Student: The target is Doc, the death on curing toxin, from Sphingomonas: MKQLRWSRDARSDMSAIDAYYRPRNIPFAQRVLAQAVAAGRMLQQHPQAGQMIDDEGLRKWRVARTPYILLYRDTGTLLHIVRVMHAAQDWQSELP

The starting antibody Fv is: VH: QVQLVQSGAEVKKPGSSVKVSCKASGYTSDDLYINWVRQAPGQGLEWMGRVLLEEGSTDYAEKFKKRVTITADKSTSTAYMELSSLRSEDTAVYYCARLIYTRFYPGYWGQGTLVTVSS VL: EIVLTQSPDFQSVTPKEKVTITCSANSAVRRIYWYQQKPDQSPKLWVHGTSNLESGVPSRFSGSGSGTDFTLTINSLEAEDAATYYCHHARASGSTFGGGTKVEIK

Co-folded model of the target and the binder:
Amino acid sequence: MKQLRWSRDARSDMSAIDAYYRPRNIPFAQRVLAQAVAAGRMLQQHPQAGQMIDDEGLRKWRVARTPYILLYRDTGTLLHIVRVMHAAQDWQSELP
Amino acid sequence: QVQLVQSGAEVKKPGSSVKVSCKASGYTSDDLYINWVRQAPGQGLEWMGRVLLEEGSTDYAEKFKKRVTITADKSTSTAYMELSSLRSEDTAVYYCARLIYTRFYPGYWGQGTLVTVSS
Amino acid sequence: EIVLTQSPDFQSVTPKEKVTITCSANSAVRRIYWYQQKPDQSPKLWVHGTSNLESGVPSRFSGSGSGTDFTLTINSLEAEDAATYYCHHARASGSTFGGGTKVEIK
């Protein structure tokens, strides 16, 4: 029904996170990957779960037990994961 | 620097089609809706539709849904708006725009493209 | 479909007087955006999220409202404020504009 797609930027974000942590902390690198994938699948089923951060439908969702956030859109037929970013880079939303 | 640069003015006959381009530059991400808005002489702003540059998803205003096709070429960061079956009342300036400011990108409008449909 | 109705269509206002522009939606909306457009120019985003002034917008402007009724106010009109103002509603599926309010200096 609704497709889940990770953008090129989101896949690059995940690769960069993994490349940094895998030689430094394998359990953490594995947790980030697993939790990000799980979050994406949950959002596929519950696309309205994340907080809207602009009026064009960009939303954010915290990746459980990690310091990372998924940025995503629901375009109707597509649940599109746009970026994976560190929560420290999420200093303010302009909505609510 | 963020820019939206549109193709030049066009003169068209009734019944023909027009295709206007809008090149986005200075953006660091392809996650970008490009909106199309027109303004007939002396009239207000009228939203036509939009496209997400990275993956091509579109939304259309009901008024234009049957005559407008909005597309994107991700490789050149360019959006296109094609309006078919032109009538004299389609004479307007056509803008491409980021309609809202986000923390990632400021709102910005292209310079506008005058399309004149003369009978 | 959301329809935004602006009032008045036109105002001619003495310098330093207050300008009030209204935008009414046919059903409740979460928030409104305001654009300023001067003759022969592209519109500029002026207020986002109903009440948040864009960078560089003078503090004499304010936006307010909720539900179906929204207001843009200029508390002391300056010459450079003469323009047409549009309200705008955006949502994940699309956008709509009000009909515009032209503000002139007397």
């Amino acid at each position: 029904m609704k497709q889940l797609r990770w953008s090129r930027d989101a896949r690059s974000d995940m690769s960069a996170i993994d490349a940094y942590y895998r030689p430094r902390n394998i359990p953490f690198a594995q947790r980030v990957l697993a939790q990000a994938v799980a979050a994406g699948r949950m959002l596929q089923q519950h696309p309205q779960a994340g907080q809207m951060i602009d009026d064009e439908g960009l939303r954010k969702w915290r990746v459980a037990r990690t310091p990372y956030i998924l940025l995503y859109r629901d375009t109707g037929t597509l649940l599109h994961i746009v970026r994976v970013m560190h929560a420290a880079q999420d200093w303010q939303s302009e909505l609510p | 620097q963020v820019q939206l640069v549109q193709s030049g003015a066009e003169v068209k006959k009734p019944g023909s089609s027009v295709k206007v381009s809008c090149k986005a530059s200075g953006y660091t991400s392809d996650d970008l809706y490009i909106n199309w808005v027109r303004q007939a002489p002396g009239q207000g702003l009228e939203w036509m539709g939009r496209v997400l540059l990275e993956e091509g998803s579109t939304d259309y205003a009901e008024k234009f849904k049957k005559r407008v096709t909005i597309t994107a070429d991700k490789s050149t960061s360019t959006a296109y708006m094609e309006l078919s079956s032109l009538r004299s009342e389609d004479t307007a300036v056509y803008y491409c725009a980021r309609l809202i400011y986000t923390r990632f990108y400021p709102g910005y409008w292209g310079q506008g493209t005058l399309v004149t449909v003369s009978s | 479909e959301i329809v935004l109705t602006q009032s008045p269509d036109f105002q001619s206002v003495t310098p330093k007087e207050k300008v009030t522009i209204t935008c009414s939606a046919n059903s409740a909306v979460r928030r409104i955006y305001w654009y300023q457009q001067k003759p022969d120019q592209s519109p500029k985003l002026w207020v986002h999220g109903t009440s948040n002034l864009e960078s560089g917008v003078p503090s004499r402007f304010s936006g307010s409202g909720s539900g179906t009724d929204f207001t843009l106010t200029i508390n002391s009109l300056e010459a450079e404020d003469a323009a047409t103002y549009y309200c705008h509603h955006a949502r994940a599926s699309g956008s709509t504009f009000g009909g515009g309010t032209k503000v002139e200096i007397k």

Tutor: Every structure and outcome here comes from a prediction, with nothing measured in a lab.

Student: Numbering sequentially along heavy (H:) and light (L:) chains, the first step changes H:leucine 52 to phenylalanine, H:glutamate 54 to leucine and L:arginine 31 to serine. What happens?

Tutor: H:Leu52 grazes target Arg73, Thr75 and His80, H:Glu54 hydrogen-bonds to target Arg8's backbone, and L:Arg31 salt-bridges target Asp55. The trio is predicted to be neutral, so the start remains the reference, our running best. H:Leu54 meets target Arg5 and L:Arg30 reaches target Asp55, perhaps offsetting the lost bonds.

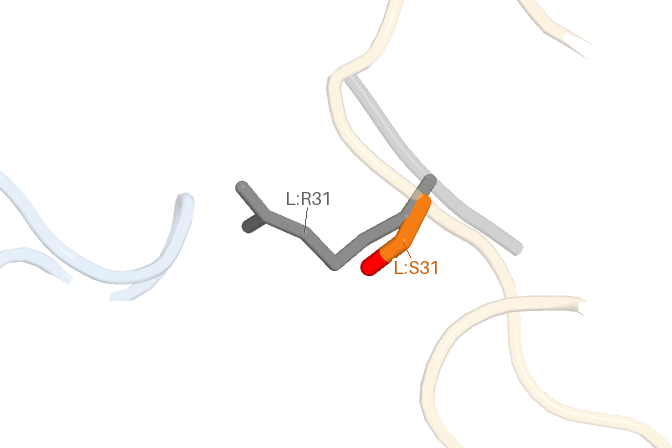
L:arginine 31 to serine, with no target residue near enough to draw; close-ups show old side chains gray, new ones orange and the target blue. Dashes in these pictures mark polar contacts in a single prediction; the text counts only contacts that most of the models share.

Student: What about H:serine 57 to glycine, H:arginine 103 to alanine and L:tyrosine 33 to phenylalanine?

Tutor: H:Ser57 touches target Thr75, H:Arg103 skims target Gln89 through Glu94, and L:Tyr33 hydrogen-bonds to target Asp55. Predicted affinity falls, and no reliable pose emerges. The missing tyrosine hydroxyl is one suspect among three.

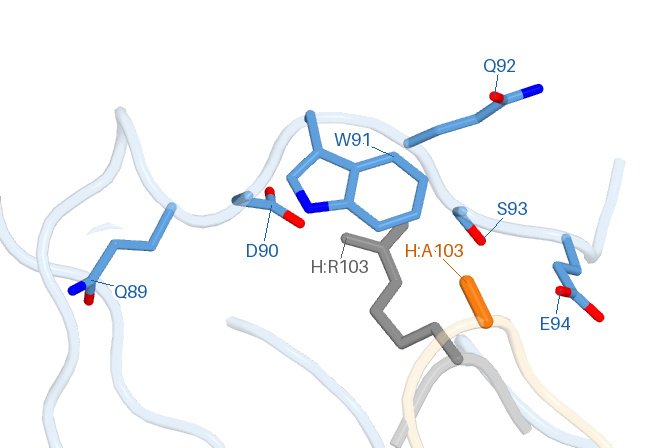
H:arginine 103 to alanine, beside target Gln89 through Glu94.

Student: And H:aspartate 31 to phenylalanine?

Tutor: This CDR-H1 aspartate salt-bridges target Arg73 and touches Val82. The mutation is predicted to be deleterious. The pose is uncertain, but a neutral ring cannot replace the charge pairing, which probably explains the loss.

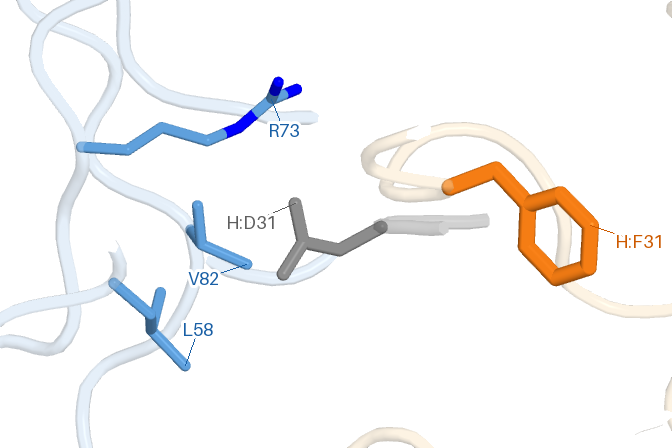
H:aspartate 31 to phenylalanine, near target Leu58, Arg73 and Val82.

Student: Suppose we change H:tyrosine 33 to phenylalanine, H:arginine 103 to lysine and L:tyrosine 33 to isoleucine?

Tutor: H:Tyr33 lies against target Glu56 and Arg73, H:Arg103 skims the stretch around target Gln92, and L:Tyr33 bonds to target Asp55. This comes out behind in the prediction, without a dependable pose. Both hydroxyls disappear, which may matter beside charged partners.

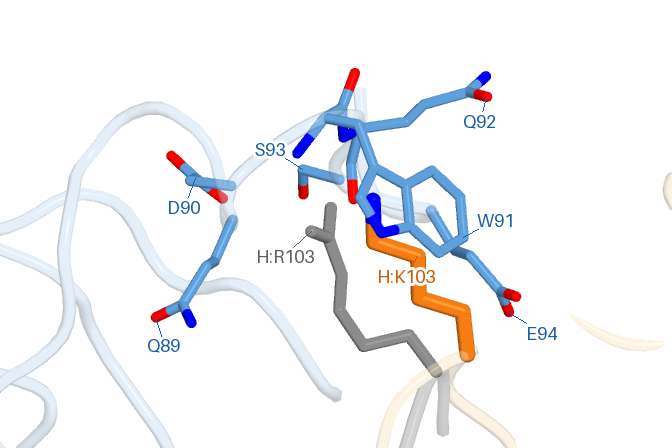
H:arginine 103 to lysine, alongside target Gln89 through Glu94.

Student: How does H:threonine 102 to serine fare?

Tutor: This CDR-H3 threonine rests against target Asp54. Computed binding holds steady. Serine loses that contact, suggesting it is dispensable, while H:Asp30 gains a backbone hydrogen bond to target Asp9 but brings like charges together.

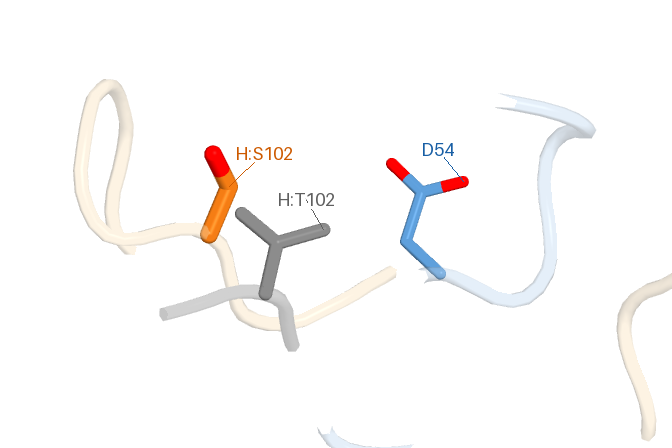
H:threonine 102 to serine, by target Asp54.

Student: Next come H:serine 29 to arginine, H:arginine 50 to aspartate and H:glutamate 55 to lysine.

Tutor: H:Ser29 hydrogen-bonds to target Asp9, H:Arg50 brushes target Glu56, and H:Glu55 touches target Leu78. Computed binding goes down sharply, leaving no trustworthy pose. H:Asp50 could repel target Glu56, though three simultaneous charge changes obscure the cause.

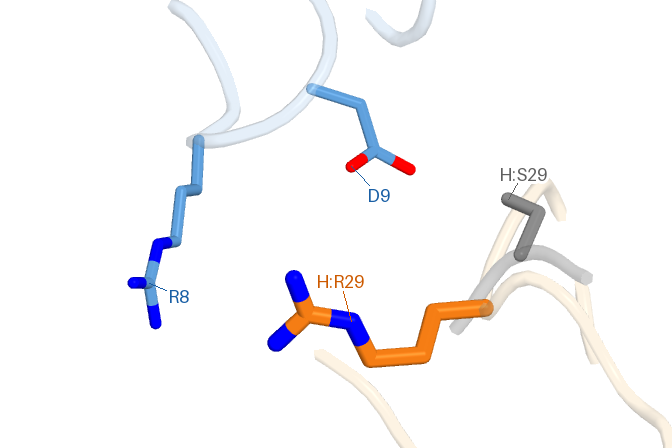
H:serine 29 to arginine, near target Arg8 and Asp9.

Student: What of H:arginine 103 to tryptophan with L:histidine 48 to methionine?

Tutor: The arginine only grazes the target, and the framework histidine has no lasting contact. Predicted affinity is about unchanged. H:Trp103 leans on target Gln92 and L:Met48 stays clear, so the arginine's charge seems inessential here.

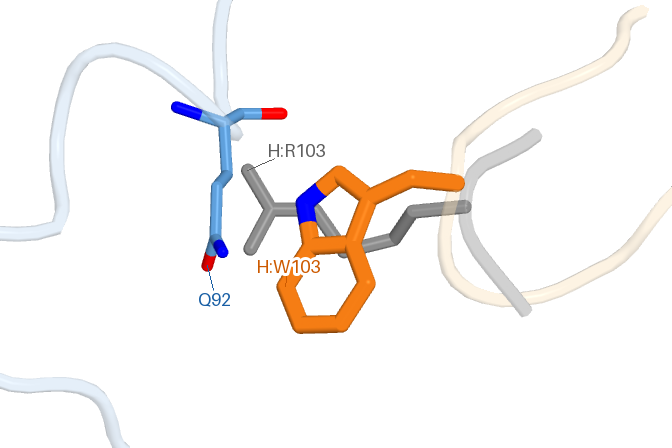
H:arginine 103 to tryptophan, against target Gln92.

Student: And H:tyrosine 33 to tryptophan, H:asparagine 35 to glycine and L:asparagine 52 to phenylalanine?

Tutor: H:Tyr33 contacts target Glu56 and Arg73, H:Asn35 just reaches that glutamate, and L:Asn52 has no steady partner. The variant comes out far behind in the prediction. No convincing pose remains; tryptophan may fit poorly, or glycine may loosen the loop's support.

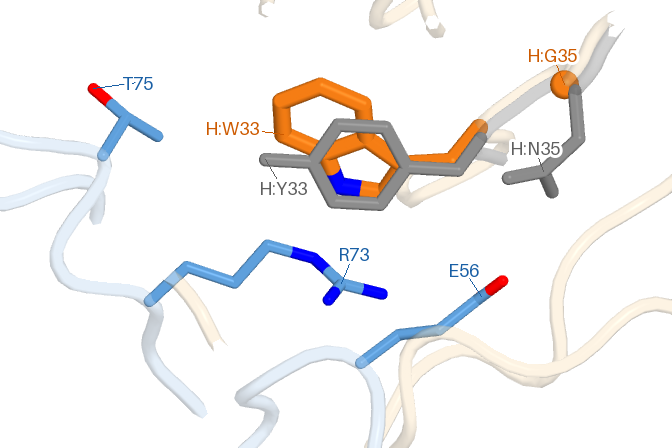
H:tyrosine 33 to tryptophan and H:asparagine 35 to glycine, near target Glu56, Arg73 and Thr75.

Student: What does H:arginine 98 to glycine do?

Tutor: From the base of CDR-H3, this arginine salt-bridges target Glu56. Predicted affinity falls and the placement becomes uncertain. Glycine removes the charge and probably some support for the loop.

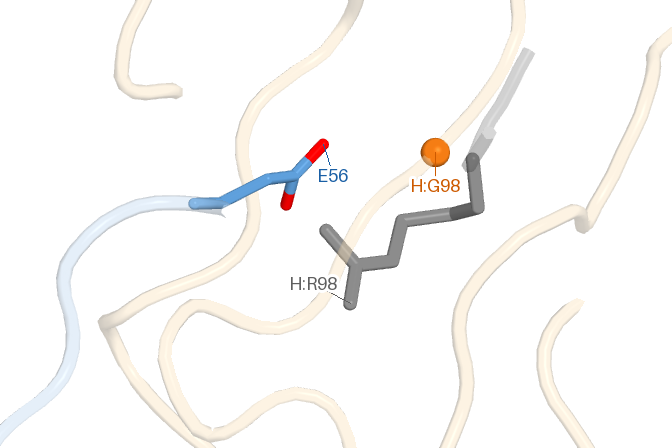
H:arginine 98 to glycine, near target Glu56.

Student: How about H:isoleucine 100 to valine?

Tutor: This CDR-H3 isoleucine lies along target Asp54, Asp55 and Glu56. The mutation is predicted to be neutral. Valine retains only the Glu56 contact, so the extra carbon apparently adds little.

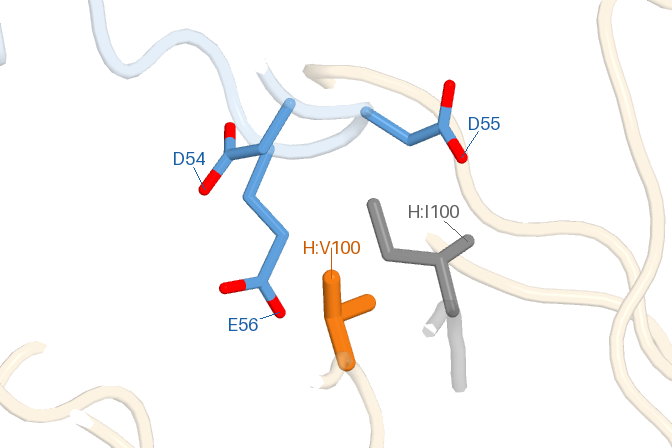
H:isoleucine 100 to valine, beside target Asp54, Asp55 and Glu56.

Student: And H:tyrosine 33 to aspartate?

Tutor: Its ring sits against target Glu56 and Arg73. Computed binding goes down steeply, with no credible pose. Aspartate might pair with the arginine, but it gives up the ring's surface and probably repels the glutamate.

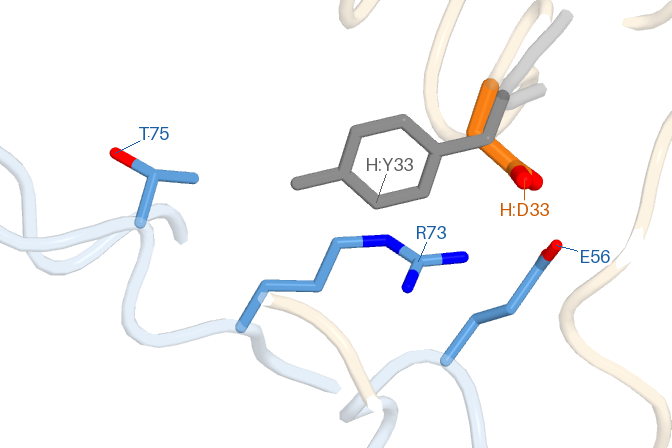
H:tyrosine 33 to aspartate, near target Glu56, Arg73 and Thr75.

Student: What if we pair H:tyrosine 33 to phenylalanine with H:leucine 52 to serine?

Tutor: Both adjoin target Arg73, the leucine only lightly. The pair is predicted to be deleterious, and its pose is unresolved. Every H:Tyr33 replacement so far accompanies a loss, suggesting its size and hydroxyl both matter, though shrinking H:Leu52 could contribute.

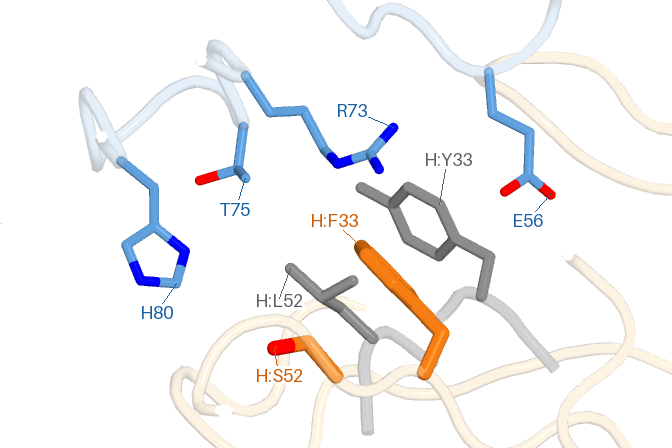
H:tyrosine 33 to phenylalanine and H:leucine 52 to serine, near target Glu56, Arg73, Thr75 and His80.

Student: Then H:serine 57 to tyrosine?

Tutor: This CDR-H2 serine touches target Thr75. Tyrosine comes out behind in the prediction and cannot be placed reliably. Since glycine also appeared in a losing variant, the site may prefer a small polar side chain.

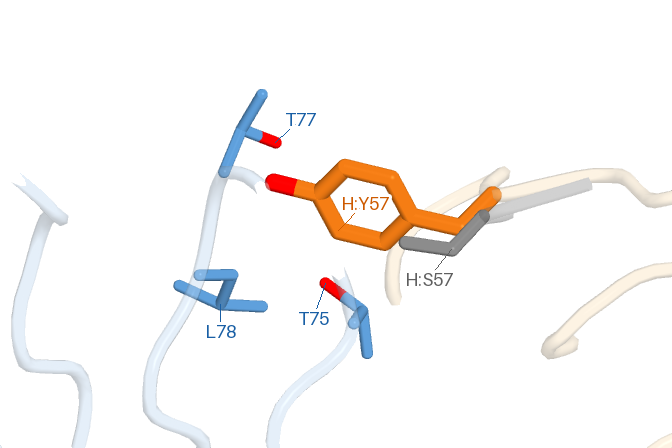
H:serine 57 to tyrosine, near target Thr75, Thr77 and Leu78.

Student: What about H:glutamate 55 to aspartate with H:isoleucine 100 to valine?

Tutor: The glutamate touches target Leu78, and the isoleucine lines target Asp54 through Glu56. Predicted affinity rises, and both mutations enter the reference. H:Asp55 keeps its contact and hydrogen-bonds to target Thr75 and Thr77, while H:Glu54 now salt-bridges target Arg5. Valine alone was neutral, so the shorter acid probably earns the gain by meeting the threonine hydroxyls.

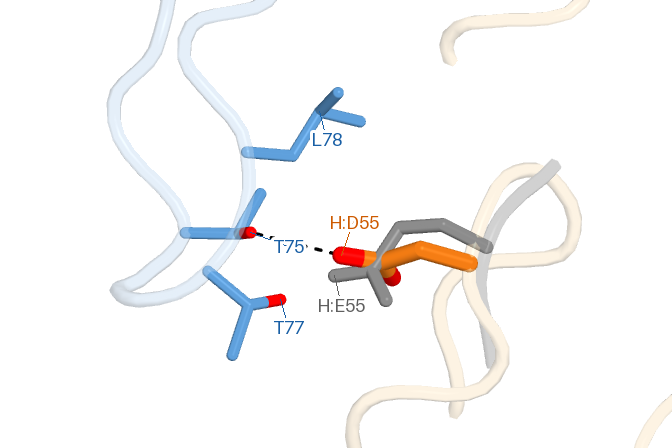
H:glutamate 55 to aspartate, beside target Thr75, Thr77 and Leu78.

Student: From there, what about H:leucine 52 to tyrosine, H:phenylalanine 104 to tryptophan and L:alanine 90 to serine?

Tutor: H:Leu52 brushes target Thr75, H:Phe104 contacts target Leu71, Arg83 and Met85, and L:Ala90 grazes target Asp55. Computed binding goes up greatly, and all three join the reference. H:Tyr52 presses against target Arg73, Thr75 and His80, hydrogen-bonding to the histidine, and H:Ser57 now bonds to target Thr75. H:Trp104 covers target Leu71 and Met85, while L:Ser90 stays peripheral. Larger rings plausibly fill the interface better, but no mutation can take sole credit.

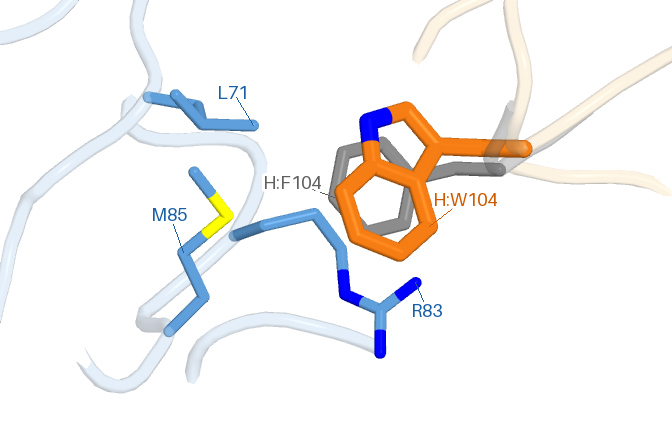
H:phenylalanine 104 to tryptophan, near target Leu71, Arg83 and Met85.

Student: And H:glycine 107 to proline?

Tutor: This CDR-H3 glycine has no stable target contact. The mutation is predicted to be beneficial and is carried forward. Proline makes no contact either, but H:Arg103 now meets target Leu71 and Met85 and hydrogen-bonds to Gln92's backbone. Some contacts lapse, including a salt bridge from H:Arg50 to target Glu56. Proline may stiffen the loop in a useful shape.

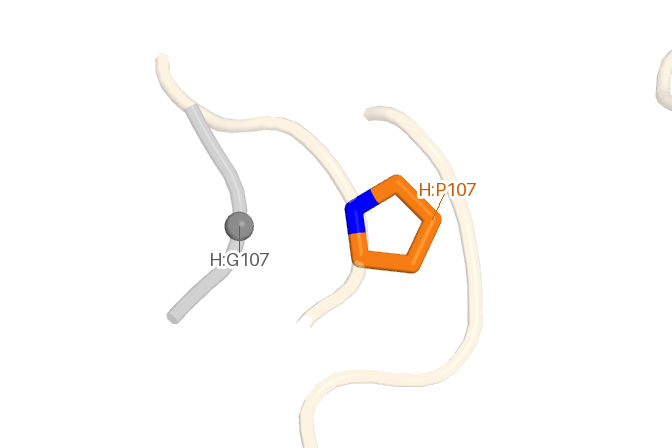
H:glycine 107 to proline, with no target residue near enough to show.

Student: How does L:asparagine 52 to tryptophan compare?

Tutor: This CDR-L2 asparagine now grazes target Pro96. Computed binding stays level, so the reference stands. Tryptophan rests on that proline and L:Arg30 salt-bridges target Glu94, but contacts with target Arg5 and Gln92 fade, perhaps cancelling the gains.

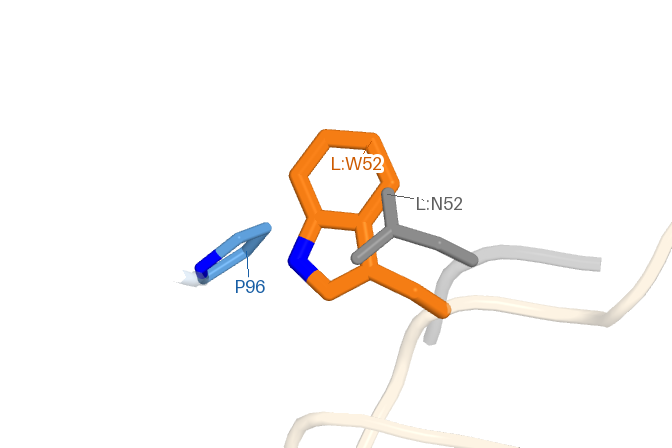
L:asparagine 52 to tryptophan, against target Pro96.

Student: And H:threonine 28 to histidine?

Tutor: This CDR-H1 threonine lightly touches target Asp9. The mutation is predicted to be neutral and is not kept. Histidine's contact is equally faint, suggesting this edge contributes little.

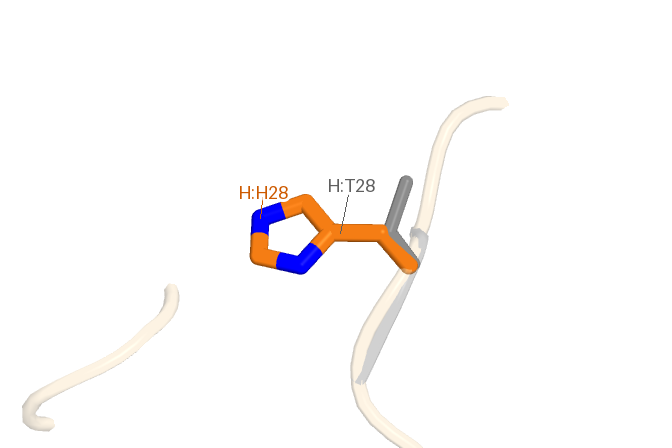
H:threonine 28 to histidine, with no target residue in drawing range.

Student: Which design is best overall?

Tutor: The reference carrying H:Tyr52, H:Asp55, H:Val100, H:Trp104, H:Pro107 and L:Ser90 comes out far ahead of the start in the prediction, with a confidently modelled interface: VH: QVQLVQSGAEVKKPGSSVKVSCKASGYTSDDLYINWVRQAPGQGLEWMGRVYLEDGSTDYAEKFKKRVTITADKSTSTAYMELSSLRSEDTAVYYCARLVYTRWYPPYWGQGTLVTVSS VL: EIVLTQSPDFQSVTPKEKVTITCSANSAVRRIYWYQQKPDQSPKLWVHGTSNLESGVPSRFSGSGSGTDFTLTINSLEAEDAATYYCHHSRASGSTFGGGTKVEIK

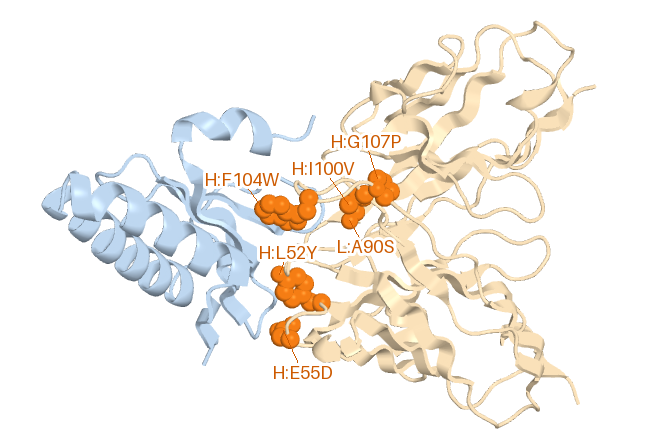
The final complex, with the target pale blue, the binder pale orange and changed side chains as orange spheres.

Student: So what does this target want?

Tutor: The predictions favor an acid at H:31 for target Arg73, and tyrosine at H:33 against target Glu56 and Arg73. Around target Thr75, Thr77 and His80, they favor hydrogen-bonding side chains: H:Tyr52, the short H:Asp55 and the small H:Ser57. Target Leu71 suits a large aromatic at H:104, with H:Pro107 probably bracing that loop. Target Asp55 is held by L:Arg31, L:Tyr33 and, through its backbone, L:Ser90, though their individual contributions are untested.

The predictions discourage removing the charge at H:31, replacing either Tyr33, adding bulk at H:57 or stripping H:Arg98, even though its salt bridge is not among the final contacts. Charge reversals in CDR-H2 also look risky, while extra bulk at H:28 or L:52 brings no predicted gain.